# Tuning a nanobody against SUSD2

Our target is human Sushi domain-containing protein 2 (SUSD2): RLASAFGDPHFVTFDGTNFTFNGRGEYVLLEAALTDLRVQARAQPGTMSNGTETRGTGLTAVAVQEGNSDVVEVRLANRTGGLEVLLNQEVLSFTEQSWMDLKGMFLSVAAGDRVSIMLASGAGLEVSVQGPFLSVSVLLPEKFLTHTHGLLGTLNNDPTDDFTLHSGRVLPPGTSPQELFLFGANWTVHNASSL

Here is the starting nanobody, numbered sequentially rather than by an antibody scheme: EVQLVESGGGLVQPGGSLRLSCAASGFTFSSWAMSWVRQAPGKGLEWIGRIYSGGSTSYNPSLKSLVTISRDNSKNTLYLQMNSLRAEDTATYYCAKGRWTFTSGTLEYTFDYWGQGTTVTVSS

Co-folded model of the target and the binder:
Amino acid sequence: RLASAFGDPHFVTFDGTNFTFNGRGEYVLLEAALTDLRVQARAQPGTMSNGTETRGTGLTAVAVQEGNSDVVEVRLANRTGGLEVLLNQEVLSFTEQSWMDLKGMFLSVAAGDRVSIMLASGAGLEVSVQGPFLSVSVLLPEKFLTHTHGLLGTLNNDPTDDFTLHSGRVLPPGTSPQELFLFGANWTVHNASSL
Amino acid sequence: EVQLVESGGGLVQPGGSLRLSCAASGFTFSSWAMSWVRQAPGKGLEWIGRIYSGGSTSYNPSLKSLVTISRDNSKNTLYLQMNSLRAEDTATYYCAKGRWTFTSGTLEYTFDYWGQGTTVTVSS
């Protein structure tokens, strides 16, 4: 099952719910206790080619870890216009290889502007450049059914509970823009949980 | 052609230490996880551990206190440091390269290339 986040930023949940959340900060895209999978993203104004900031926000970094895997962060590269990959908080060089067999994941880099990650669970993450921001896609195998939380929603074939807060409270599908902002802000990453 | 060549085996006294090497060629060494496996006489294969492209390691829990795996990507060489050796550590030691395959919706790690092995004998 596929979910995505792109643009300013627009989200499509695993069950197909669409919404926009123009937050600034770090957010939980996905948590799945089944495999201890965590995907977090940073939303902020982008940098245009002339060096100025965009008026809205979008995703500029995404990080992933599953269980005791290596931690990978993919972020926009300031000077080159492509992607920069960090492995356990250290910048990777790709001068000699386009893929790496990491602890708990397989990492592949294409043309400096697309990064693919296959996790040991079978979960997949693809990150690419989209204008001043990232486009992020997450693919989950069926075993994750009923096991997901975060901005990408609950994977249970029921889109009506995709806006589930940390508390377990569910916002209805016709939720106002103000309440959608509360949903987005509710999934803010705090310092102790940051990848 | 993928080649893995182990070296550094030999006779060692109980309580001693030994470092084995594995010279790799024919593939992009720095991109792949590498493993050590051993086989004692008359016994099956026993996985020792794995080192990943980024330097992270995973060990067989029963051997974790006895071994350290490292790699030097500039020399295409994998290492196994063994300490406090005992007679039960007498075995042929192999390095191995694996690959991930996606089979029936599951990622599986399998070994596709092995070295010829180097023999370690722990005896008085």

Every structure is a prediction, and every outcome comes from comparing computed interfaces, with nothing measured.

## CDR1 and CDR2 along the target strand

We begin with p.Ala33Gln and p.Ser53Tyr in the binder, and the predicted effect is strongly negative. Originally, both residues hydrogen-bond through their backbones to target Asp101, and Ser53 also rests against target Met100 and Asp101. With the larger side chains, the binder cannot be placed reliably. Perhaps such a close approach leaves no room for bulk. We keep the starting design.

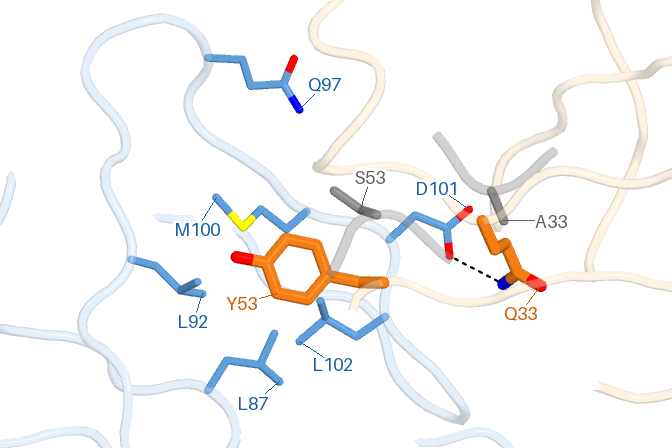
Here are p.Ala33Gln and p.Ser53Tyr near target Met100, Asp101 and Leu102, with old side chains gray, new ones orange and target residues blue. In every panel, a dashed line is a polar contact in that particular model; the discussion ignores those that don't recur across predictions.

Now take p.Trp32Tyr with p.Gly55Arg. The modelled interaction gets much stronger, making this the best design so far. Tyr32 lies against target Trp99, as the tryptophan did, and position 55 has no lasting contact either way. Elsewhere, binder Trp100 gains a hydrogen bond to the backbone of target Met105, while binder Ser53 stops packing against target Asp101. The smaller ring may let the loops settle differently, but we cannot separate the two mutations.

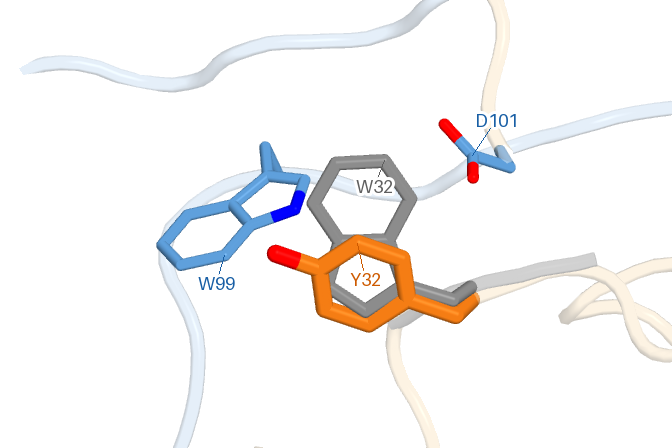
The mutation p.Trp32Tyr is shown beside target Trp99 and Asp101.

## The flanks of CDR2 and CDR3

Pairing p.Arg55Gly with p.Phe102Tyr is predicted to be harmless, with no gain. Either ring at binder position 102 meets target Met118, and position 55 still holds nothing. This hints that Tyr32 matters more than Arg55 in the previous variant. Neither mutation is kept.

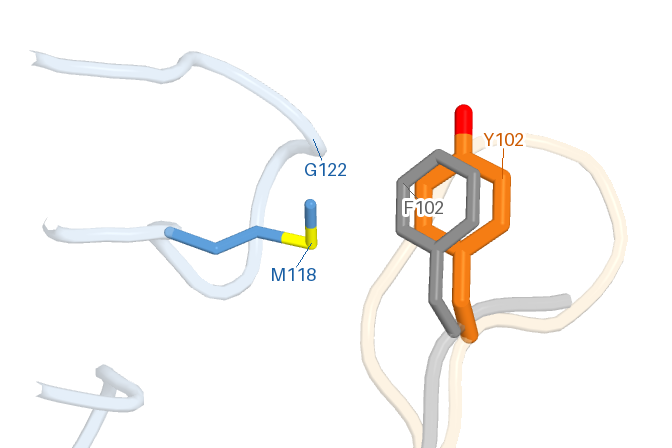
This view shows p.Phe102Tyr with target Met118 and Gly122.

With p.Arg55Gly and p.Ser58Tyr, the nanobody is far less likely to bind, by the model. Ser58 only grazes target Lys103, and the variant has no trustworthy placement. Since we have just seen Gly55 tolerated, the bulky tyrosine is the likelier cause. We drop both.

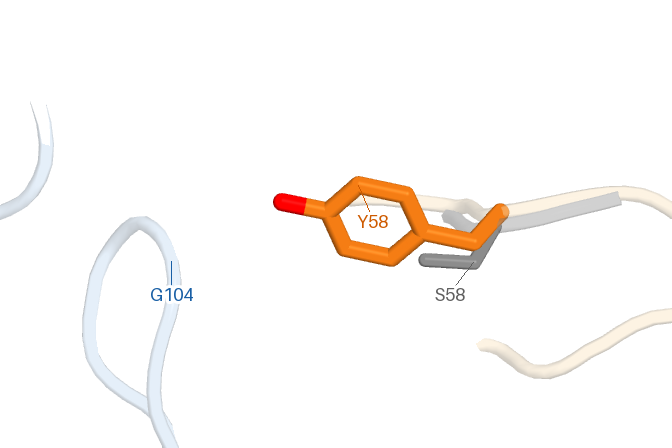
For p.Ser58Tyr, the old binder is laid onto the new pose, with target Gly104 drawn.

Next come p.Arg50Val and p.Arg55Gly, which are expected to reduce affinity and are not retained. Neither position touches the target consistently, before or after, yet binder Thr57 loses its backbone hydrogen bond to target Lys103. Arg50 may therefore support the shape of CDR2.

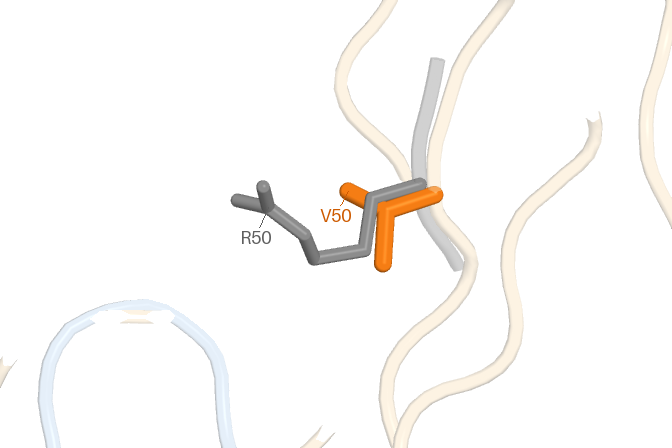
Here is p.Arg50Val, with no target residue near enough to draw.

## CDR1 beside target Glu96 and Gln97

Combine p.Thr28Tyr, p.Ser30Arg and p.Arg55Gly, and the predicted effect is neutral. Where Thr28 brushed target Glu96 and Gln97, Tyr28 leans on both and hydrogen-bonds to Glu96. However, the bond from Ser30 to target Gln97 disappears, and Arg30 finds no stable partner. Gain and loss plausibly cancel, and the best design so far stands.

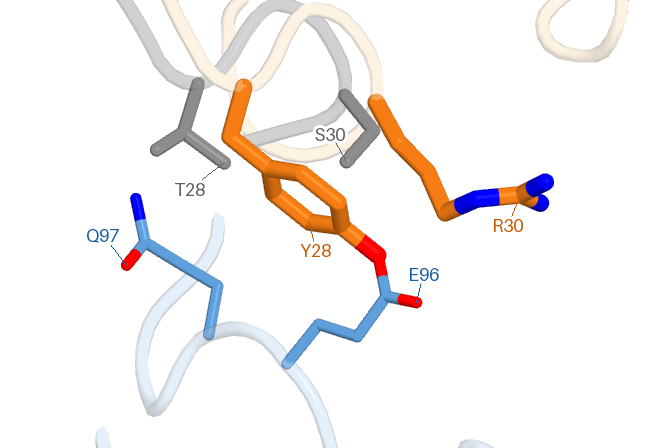
The mutations p.Thr28Tyr and p.Ser30Arg appear with target Glu96 and Gln97.

What about p.Ser30Arg with p.Ser35Thr? This pair is predicted to be helpful, and we carry both forward. Position 30 again gives up its hydrogen bond, but now the arginine lies along target Glu96 and Gln97 and forms a salt bridge with Glu96. Position 35 has no regular contact either way, while binder Trp100 picks up packing against target Phe106. The charge pair is an appealing explanation, and Tyr28 may have obstructed it in the previous variant, but Thr35 could also contribute.

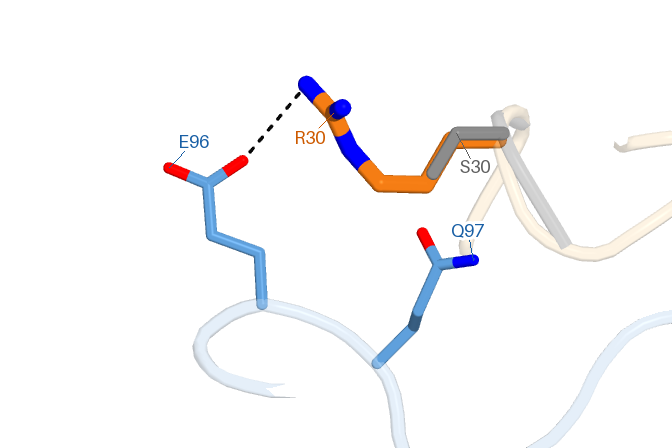
We see p.Ser30Arg next to target Glu96 and Gln97.

After p.Thr28Lys and p.Arg55Gly, the modelled interaction is about as strong as before, so we keep neither. You might expect lysine to reach target Glu96, which Thr28 lightly touches, but it makes no persistent contact, and neither does Gly55. A nearby opposite charge does not guarantee a salt bridge.

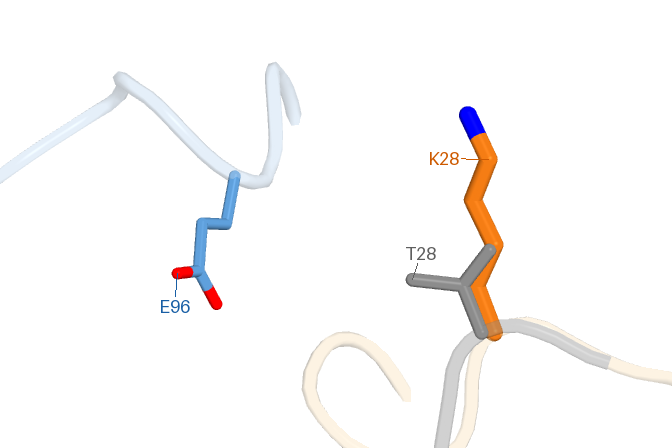
This close-up shows p.Thr28Lys and target Glu96.

## The central strand and the CDR3 surface

The variant carrying p.Ser53Val and p.Gly105Asn is expected to reduce affinity sharply, and we set it aside. Ser53 sits against target Met100 and pairs backbone to backbone with target Asp101, while binder Gly105 skims target Ser121 and Gly122. Afterwards, no dependable complex emerges. Branched valine could crowd the backbone pairing, or CDR3 could need glycine's flexibility. Both variants that enlarge Ser53 fare badly, although each includes another mutation.

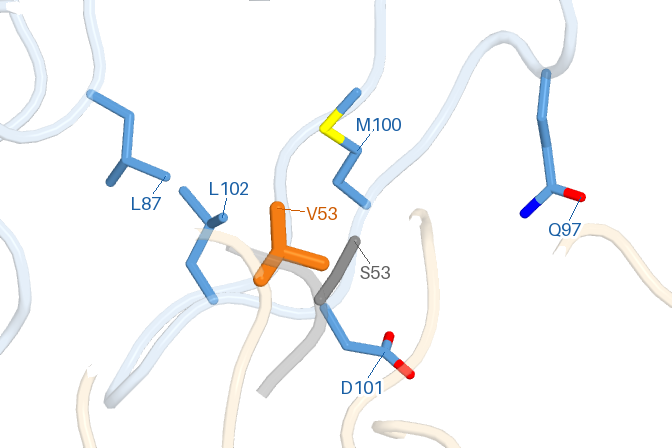
Here p.Ser53Val is drawn among target Leu87, Gln97, Met100, Asp101 and Leu102.

With p.Thr35Ser, p.Arg55Gly and p.Glu108Thr, the modelled interaction gets weaker, and the mutations are discarded. None of these positions engages the target steadily in either design, so the contacts do not explain this result.

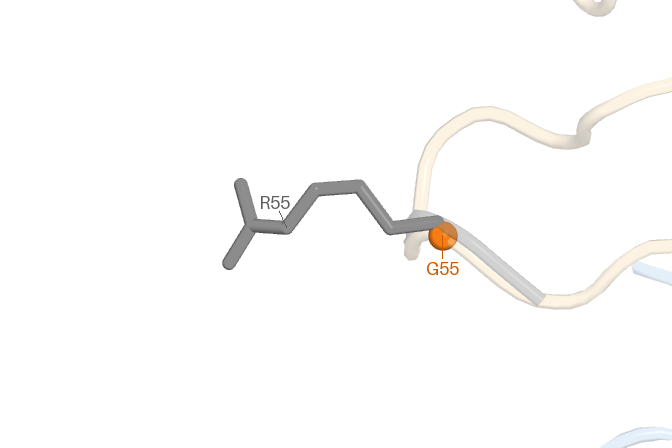
The mutation p.Arg55Gly is shown with no target residue in drawing range.

Now consider p.Thr35Ser, p.Ser58Asp, p.Trp100Tyr and p.Thr101Arg. This variant is about equally likely to bind, by the model, and is not adopted. Asp58 turns a glancing contact with target Lys103 into a salt bridge. Binder Trp100 packed against target Asp101, Gly104 and Phe106, with hydrogen bonds to the backbones of Leu102 and Met105. Tyr100 swaps two of those roles, packing against target Met105 and bonding to the backbone of Gly104. Binder positions 35 and 101 remain without steady partners.

Around them, binder Ala33 gains a backbone hydrogen bond to target Asp101, and binder Leu107 reaches target Phe106. Binder Phe102 moves from target Met118 to Gly122, and binder Thr106 leaves target Ser121. These exchanges seem to balance out.

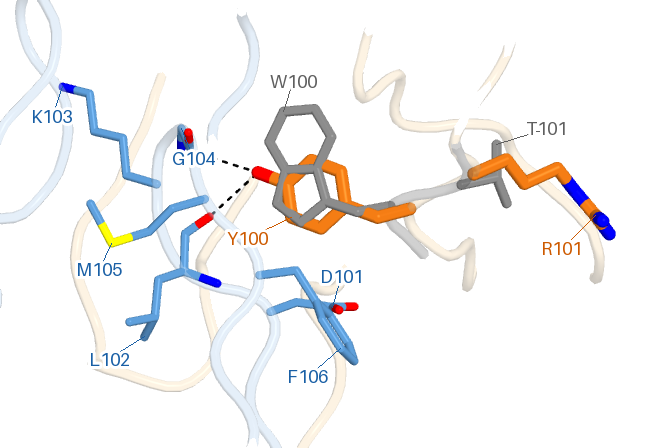
We see p.Trp100Tyr and p.Thr101Arg with the target stretch from Asp101 to Phe106.

For p.Thr28Lys with p.Trp100Tyr, the predicted effect is negligible, and the best design so far is unchanged. Lys28 loses threonine's faint touch on target Glu96, and Tyr100 makes the same swap as before. Binder Ala33, Leu107 and Thr106 repeat their changes, while binder Phe102 adds target Gly122 without leaving Met118. Apparently either aromatic side chain suits position 100.

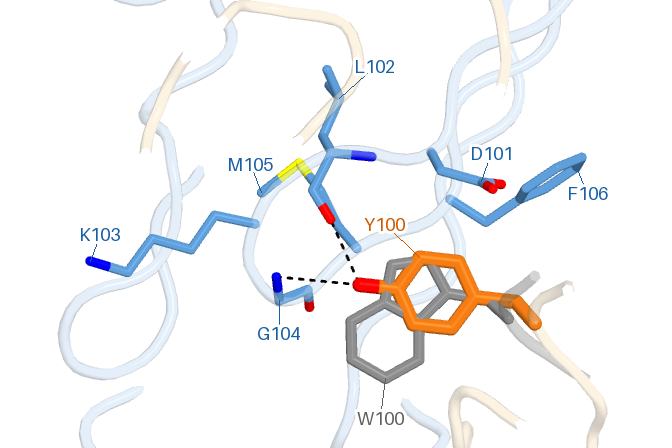
This view places p.Trp100Tyr beside target residues Asp101 through Phe106.

Put together p.Thr28Lys, p.Ser58Asp, p.Trp100Tyr, p.Thr101Arg and p.Phe102Trp, and the set is expected to enhance affinity slightly. It becomes the best design so far. Asp58 both rests against target Lys103 and forms a salt bridge with it. Tyr100 packs as in the previous variant and hydrogen-bonds to the backbones of target Leu102, Gly104 and Met105. Binder Trp102 spans target Met118 and Gly122, where phenylalanine covered Met118. Lys28, like threonine, only grazes target Glu96, and binder Arg101 has no lasting partner.

Target Asp101 also gains packing from binder Ser53 and Tyr109, plus a hydrogen bond from the latter, while binder Thr106 loses target Ser121. The broader ring of Trp102 may tip the balance, but no variant isolates it.

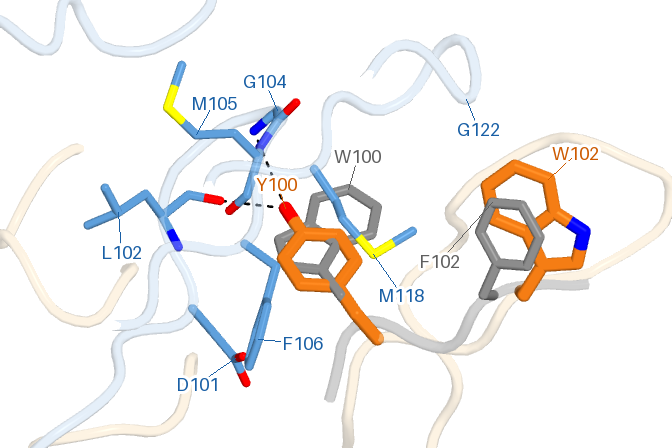
The mutations p.Trp100Tyr and p.Phe102Trp appear with target residues including Asp101, Met105, Phe106, Met118 and Gly122.

## CDR1 against target Trp99

The pair p.Ser31Asp and p.Tyr32Glu is predicted to be very harmful, and is rejected. Both original residues lie against target Trp99, and Ser31 hydrogen-bonds to the backbones of target Trp99 and Asp101. The variant cannot be positioned with confidence. It probably suffers from losing an aromatic contact and bringing negative charges near target Asp101, though we cannot divide the blame.

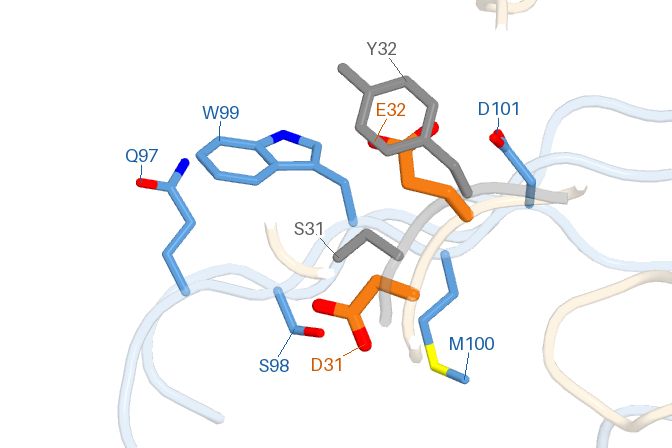
Here are p.Ser31Asp and p.Tyr32Glu along target residues Gln97 through Asp101.

## The whole interface

The best design overall carries p.Thr28Lys, p.Ser30Arg, p.Trp32Tyr, p.Ser35Thr, p.Gly55Arg, p.Ser58Asp, p.Trp100Tyr, p.Thr101Arg and p.Phe102Trp. Its interface is confidently predicted, and by the model it is far more likely to bind than the start.

Its sequence is: EVQLVESGGGLVQPGGSLRLSCAASGFKFRSYAMTWVRQAPGKGLEWIGRIYSGRSTDYNPSLKSLVTISRDNSKNTLYLQMNSLRAEDTATYYCAKGRYRWTSGTLEYTFDYWGQGTTVTVSS

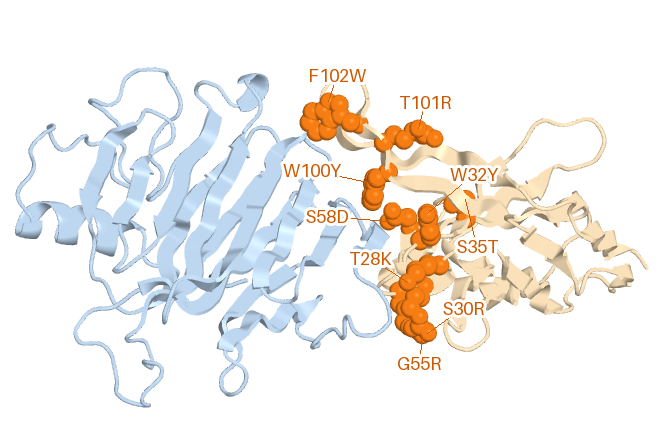
The final complex shows the target in pale blue, the binder in pale orange, and side chains that differ from the start as orange spheres.

So what does SUSD2 want? The predictions favor a close backbone fit to target Trp99 through Asp101, with small serines at binder positions 31 and 53 and an aromatic at 32, probably best as tyrosine. On either side, they favor designs with complementary charges: binder Arg30 facing target Glu96, and binder Asp58 facing target Lys103, although that second bridge also appears without a net gain. Binder Tyr52 and Ser56 lie against the same lysine, and Ser56 hydrogen-bonds to target Asp70.

In CDR3, the predictions favor an aromatic that can hydrogen-bond at position 100, along with Tyr109 against target Asp101. An aromatic at binder position 102 and leucine at 107 cover the surface around target Met118.

The changes to avoid, all inferred from combined mutations, are bulk at binder positions 33 and 53, a large ring at 58, acids at 31 and 32, and replacing Gly105. The predictions also favor leaving binder Arg50 and Glu108 alone, even though neither has a steady hold on the target.